# Reshaping a nanobody against ThiS

The target is the thiamine biosynthesis protein ThiS from Desulfuromonas.

Target sequence: MDITVNNQSRTVTQGQTLADLINDMKLDAARIAVEYNRDILTREQLAEVSLKEGDTIEIVNFVGGG

Starting nanobody: QVKLEESGGGLVQAGGSLRLSCAASERISDDYITAWFRQAPGAEREFVAVISWGRGSTYYADSVKGRFTISRDNAKVTVYLQMNNLKREDTAVYFCAVFHRSVFNIDDDDDVYWGQGTQVTVSS

A model of the two together, with the target as the first chain:
């Protein structure tokens, strides 16, 4: 199924959570903020949200490489 | 270009409170987000709290959860950080940043606007 992450299409596995997505992208959940369909989520909510076809996700990384 | 003016920092005793303000020079679209960061001497910049200009949803770093509250005033185009039960570990320069919700790396994007920083010092 397909979702959008920062305006880029991404194919994900059915049943995958936002926490799983963050892990797959090799991001540190303590260093990012996640907006799921226009709502900023808590870290606890990341494991509770199952991704659905057409979901829109914005991830901002607070520590950029350097 | 958006300009941000931070205020409200200062010296406070442990257990005390401060309220920081981040006033924007012009209206900020619903597609933007304001965040507070802090940096102590010799440390990496640390995320503190974030609020969206759209729906007003918020998120906090674990180290400040339950003690700090981020809020906004749309009419004044200002974001506040209410800091309660301050600890010595909260001593830092606090920065606000405004950025488009699609920004992926906050340090590498031209659509990120930073304030000058305001010093918060917590004494025992």

All structures here are modeled, and every effect on binding is a prediction drawn from them rather than a measurement.

## CDR3 and the target's strands

R101L in the binder is expected to lower affinity for the target. R101 (numbered sequentially along the chain) sits in CDR3 and forms salt bridges with the target's E35 and E58, despite the like charge of target R38 nearby. Leucine cannot pair with those acids, which may be why the mutant has no reliable modeled pose.

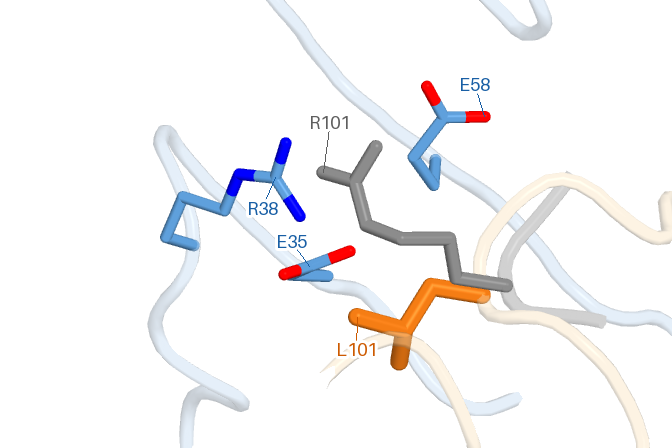
R101L by target E35, R38 and E58, with the old side chain gray, the new one orange and target residues blue. The close-ups each come from a single predicted structure, whose polar contacts are dashed; the description keeps to bonds found in a majority of the models.

The F99N form of the binder is predicted to grip the target less tightly. F99, also in CDR3, rests against the target's V60. Asparagine is a small, polar substitute for that hydrophobic ring, and no dependable pose emerges.

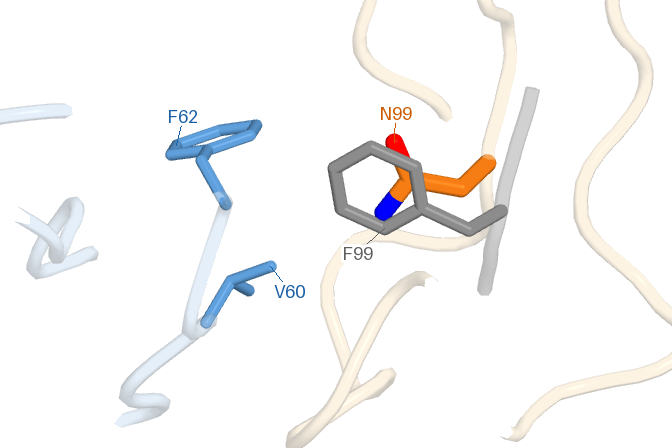
F99N by target V60 and F62.

Predicted effect on affinity, F104R: beneficial. In CDR3, F104 lies against target N6, L27 and I59. Arginine gives up the hydrophobic partners but keeps a backbone hydrogen bond with target N61, adding a salt bridge to E58 and a hydrogen bond to N6's backbone. These polar links probably outweigh the hydrogen bonds lost by binder S102 and N105. F104R joins the parent sequence, the best design so far.

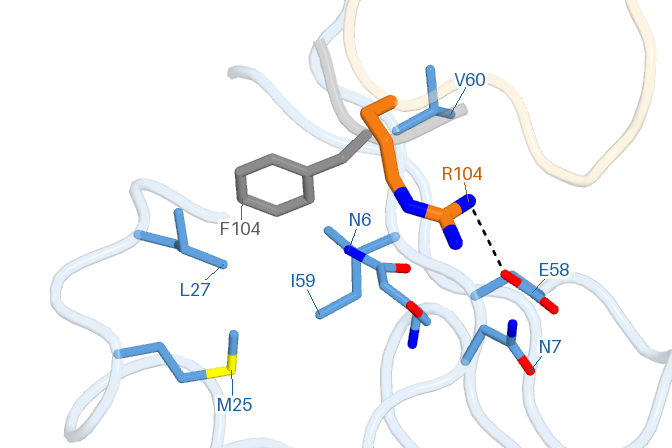
F104R by target N6, L27, E58 and I59.

## CDR2 and CDR3 around target residues 35 to 43

With Y59D, the binder is predicted to bind more tightly. Y59 in CDR2 touches the target's T42, while aspartate touches both L41 and T42. No new salt bridge appears, so the shorter side chain may simply fit this loop better. The parent sequence now carries F104R/Y59D.

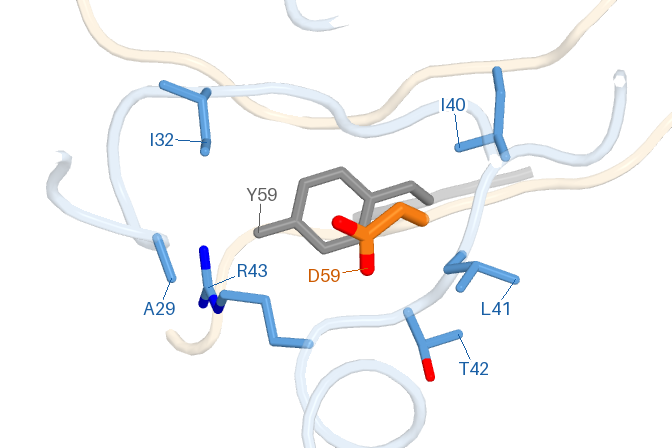
Y59D by target L41, T42 and R43.

According to the prediction, R101V makes the binder much worse at holding the target. In this parent sequence, R101 bridges to target E35 and lies against R38. Valine has neither the reach nor the charge for that job, and the model finds no convincing arrangement.

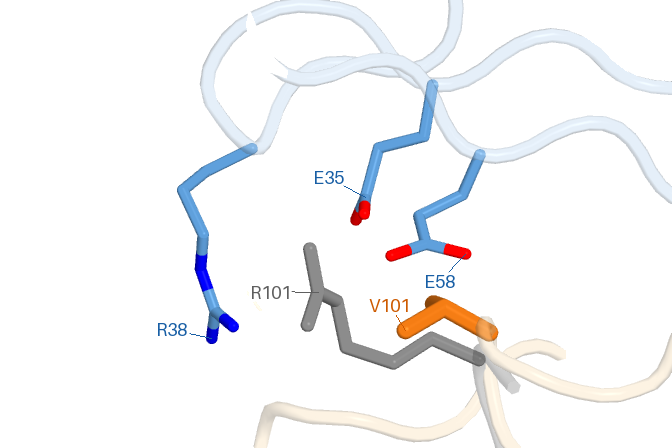
R101V by target E35, R38 and E58.

D59W in the binder is expected to lower affinity sharply. Tryptophan leaves target L41 and spreads over I32, A33, T42 and F62. Meanwhile, binder R104 loses its salt bridge to E58, and binder R55 its hydrogen bond to the backbone of target N37. The bulky ring seems to gain surface at the expense of polar links elsewhere.

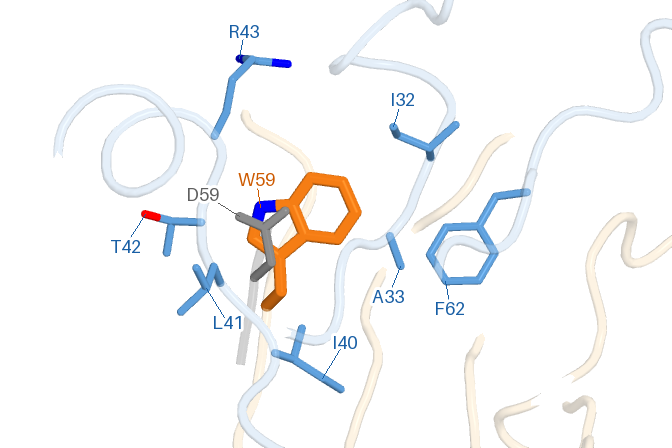
D59W by target I32, A33, T42 and F62.

The R101K form is predicted to grip the target far less tightly. Lysine keeps the positive charge and still touches target E35, but the salt bridge disappears while the repulsive neighbor R38 stays close. Binder D30 and R55 also lose hydrogen bonds. Charge alone looks insufficient: arginine's longer reach and broad, flat tip probably matter.

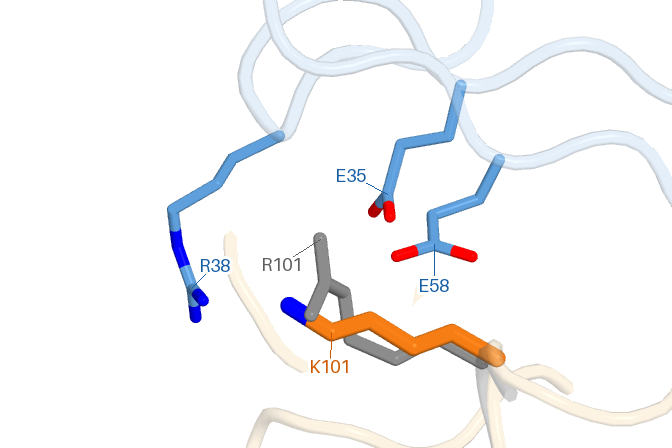
R101K by target E35, R38 and E58.

Predicted effect on affinity, S52R: strongly detrimental. The small CDR2 serine sits against target I40. Arginine adds a salt bridge to E35 and a hydrogen bond to R38's backbone, but approaches R38's positive charge, and binder D30 and R55 again lose hydrogen bonds. With R101 already there, this patch may not accommodate another large cation.

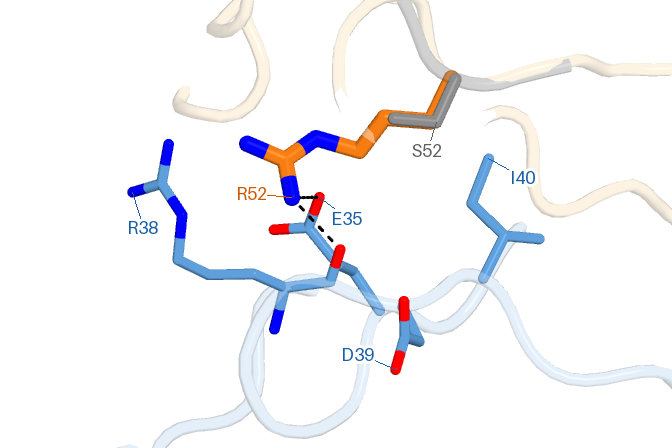
S52R by target E35, R38 and I40.

With R101Y, the binder is predicted to bind much less tightly. Tyrosine can donate a hydrogen bond but cannot replace the salt bridge to target E35, and the complex has no trustworthy pose.

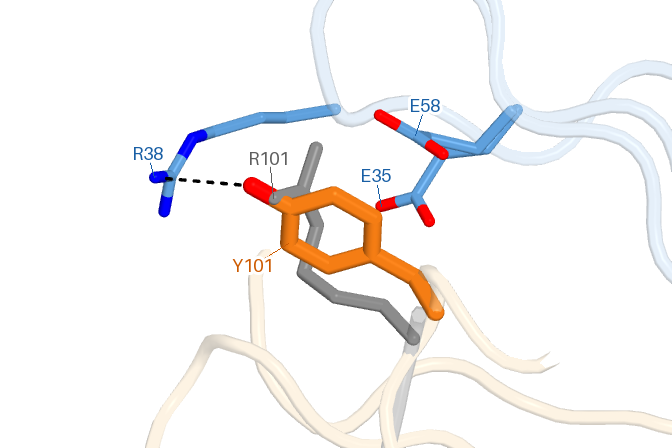
R101Y by target E35, R38 and E58.

According to the prediction, R101M makes the binder far worse at holding the target. Methionine is long and flexible enough to settle against target A33, E35, E58 and V60. It leaves the acids without its former positive charge, though, and the extra packing apparently cannot compensate.

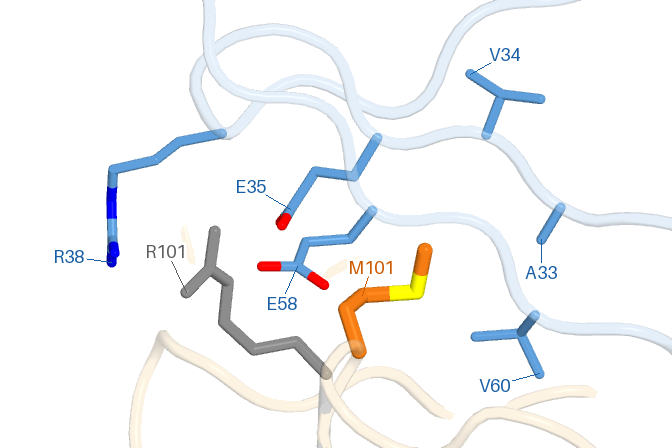
R101M by target A33, E35, E58 and V60.

S57V in the binder is expected to reduce affinity greatly. S57 in CDR2 lies against target D39 and I40 and hydrogen-bonds to I40's backbone. Valine's branched, nonpolar side chain may sit poorly there, but without a credible pose the cause is uncertain.

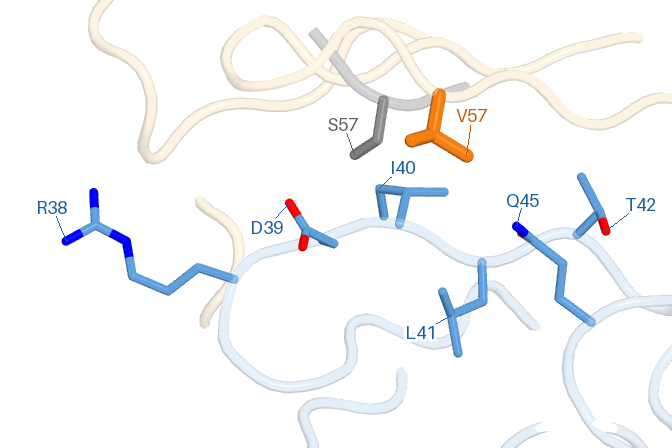
S57V by target D39 and I40.

## Along the CDR3 loop

The D108L form is predicted to grip the target about as tightly. Neither aspartate nor leucine makes lasting contact with the target, which fits the indifference to such different chemistry. The parent sequence keeps D108.

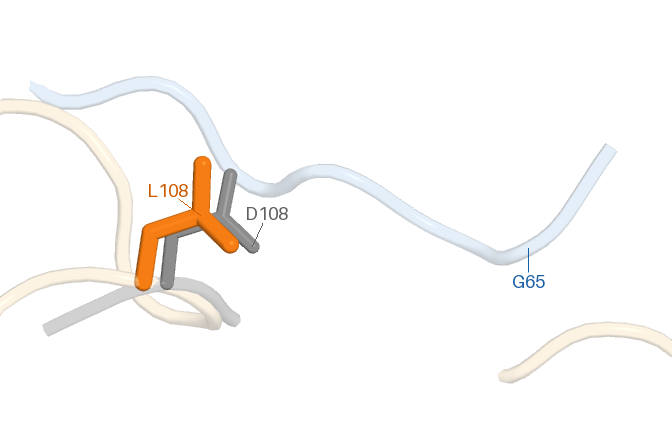
D108L with target G65.

Predicted effect on affinity, R101W: detrimental. Tryptophan covers target A33, V34, E35, I40, E58 and V60 and hydrogen-bonds to E35. That may soften the loss of the salt bridge, but even this broad contact falls short of arginine.

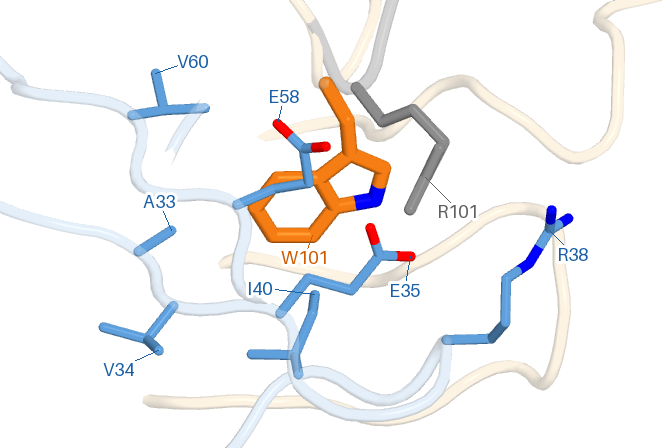
R101W by target A33, E35, I40, E58 and V60.

With I106Y, the binder is predicted to bind far less tightly. I106 pairs its backbone with target N61 and leans on F62. Tyrosine could in principle keep the backbone bond, so its larger ring may be the obstacle, though no firm pose is available to check.

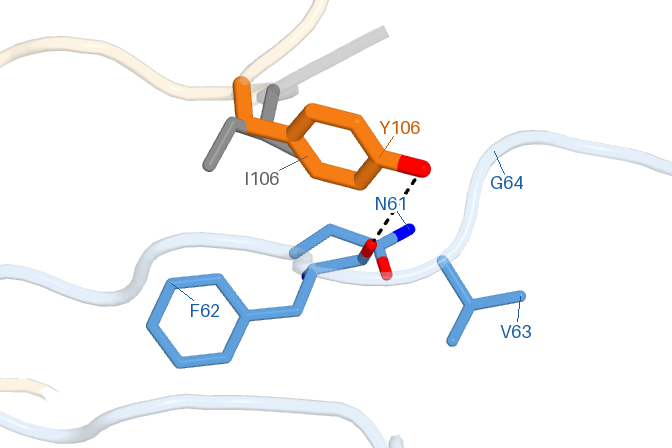
I106Y by target N61 and F62.

## The CDRs around target I40, T42 and V60

According to the prediction, S57K makes the binder no better or worse at holding the target. Lysine keeps contact with target D39 and I40 but loses the hydrogen bond and forms no salt bridge. That bond therefore looks dispensable, which points toward shape or hydrophobicity as valine's problem. S57 stays.

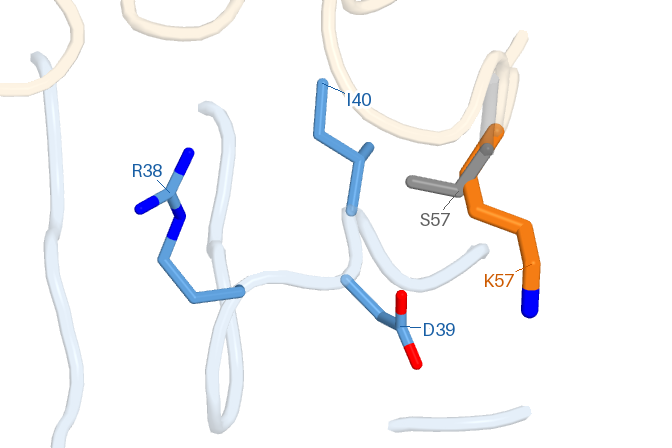
S57K by target R38, D39 and I40.

F99M in the binder is expected to lower affinity. Methionine only grazes target V60 and F62, and binder R104 loses its salt bridge to E58. Together with the asparagine mutant, this suggests the site needs phenylalanine's broad, rigid ring as well as its hydrophobicity.

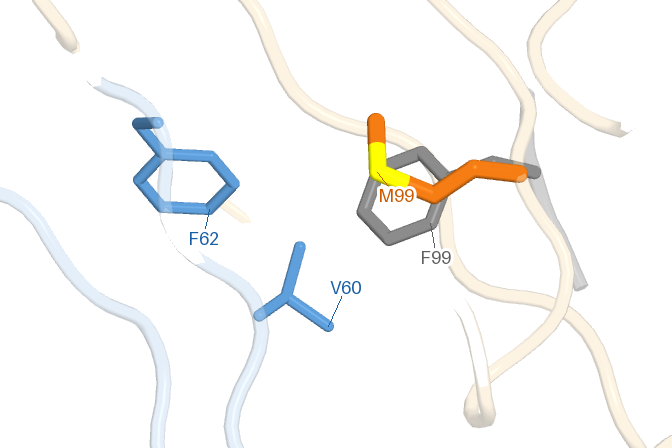
F99M by target V60 and F62.

The T58W form is predicted to grip the target more tightly. The CDR2 threonine hardly reaches target I40 and T42, whereas tryptophan rests on T42. Binder D59 also gains contact with target R43, including a hydrogen bond to its backbone. The ring probably fills unused space and helps seat its neighbor. T58W joins the parent sequence.

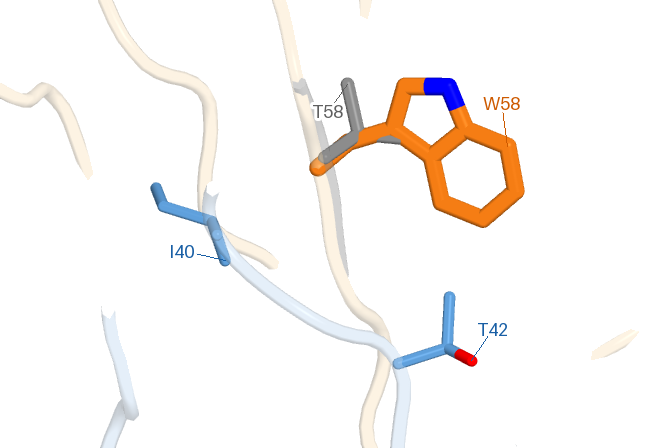
T58W by target I40 and T42.

Predicted effect on affinity, I33H: beneficial. In CDR1, histidine preserves isoleucine's contact with target I40 and adds a hydrogen bond to E35, while binder R101 regains its salt bridge to target E58. A polar ring seems well suited to this boundary between hydrophobic and acidic surface, and the change is kept.

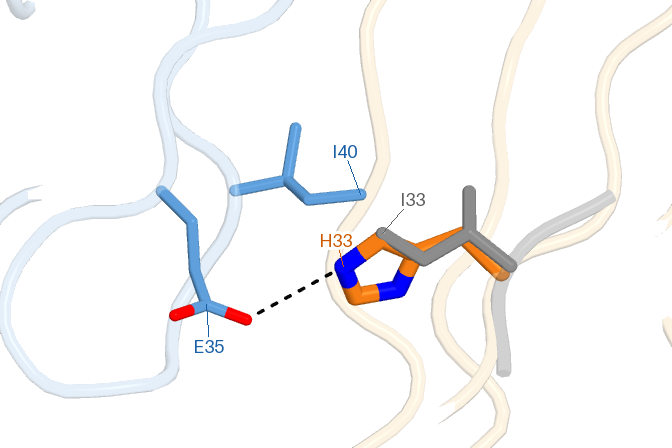
I33H by target E35 and I40.

## The whole interface

The best design carries I33H/T58W/Y59D/F104R. It has a confidently modeled interface and is predicted to bind far better than the starting nanobody.

Final sequence: QVKLEESGGGLVQAGGSLRLSCAASERISDDYHTAWFRQAPGAEREFVAVISWGRGSWDYADSVKGRFTISRDNAKVTVYLQMNNLKREDTAVYFCAVFHRSVRNIDDDDDVYWGQGTQVTVSS

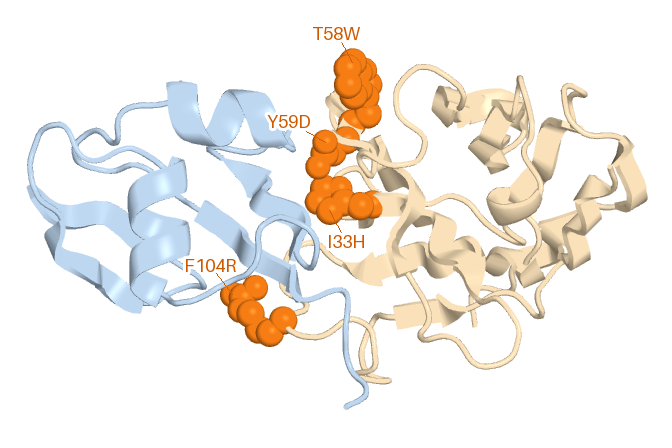
The final complex, with the target pale blue, the binder pale orange and the changed side chains as orange spheres.

The predictions favor a binder that meets the target's acidic E35 and E58 with arginines at 101 and 104, supported by a hydrogen-bonding histidine at 33. Every replacement tried for R101, even lysine, is predicted to weaken binding.

At the target's hydrophobic V60 and F62, they favor keeping binder F99 and I106. Framework F37 and F47 also contact F62, though neither was varied, and the backbones of binder residues 104 and 106 pair with target N61.

Along target I40 to T42, the modeled preference is for serine at 52, serine or lysine at 57, tryptophan at 58 and a compact aspartate at 59. The choices to avoid are arginine at 52, valine at 57, a bulky ring at 59, tyrosine at 106 and any added packing that costs the salt bridges to E35 and E58.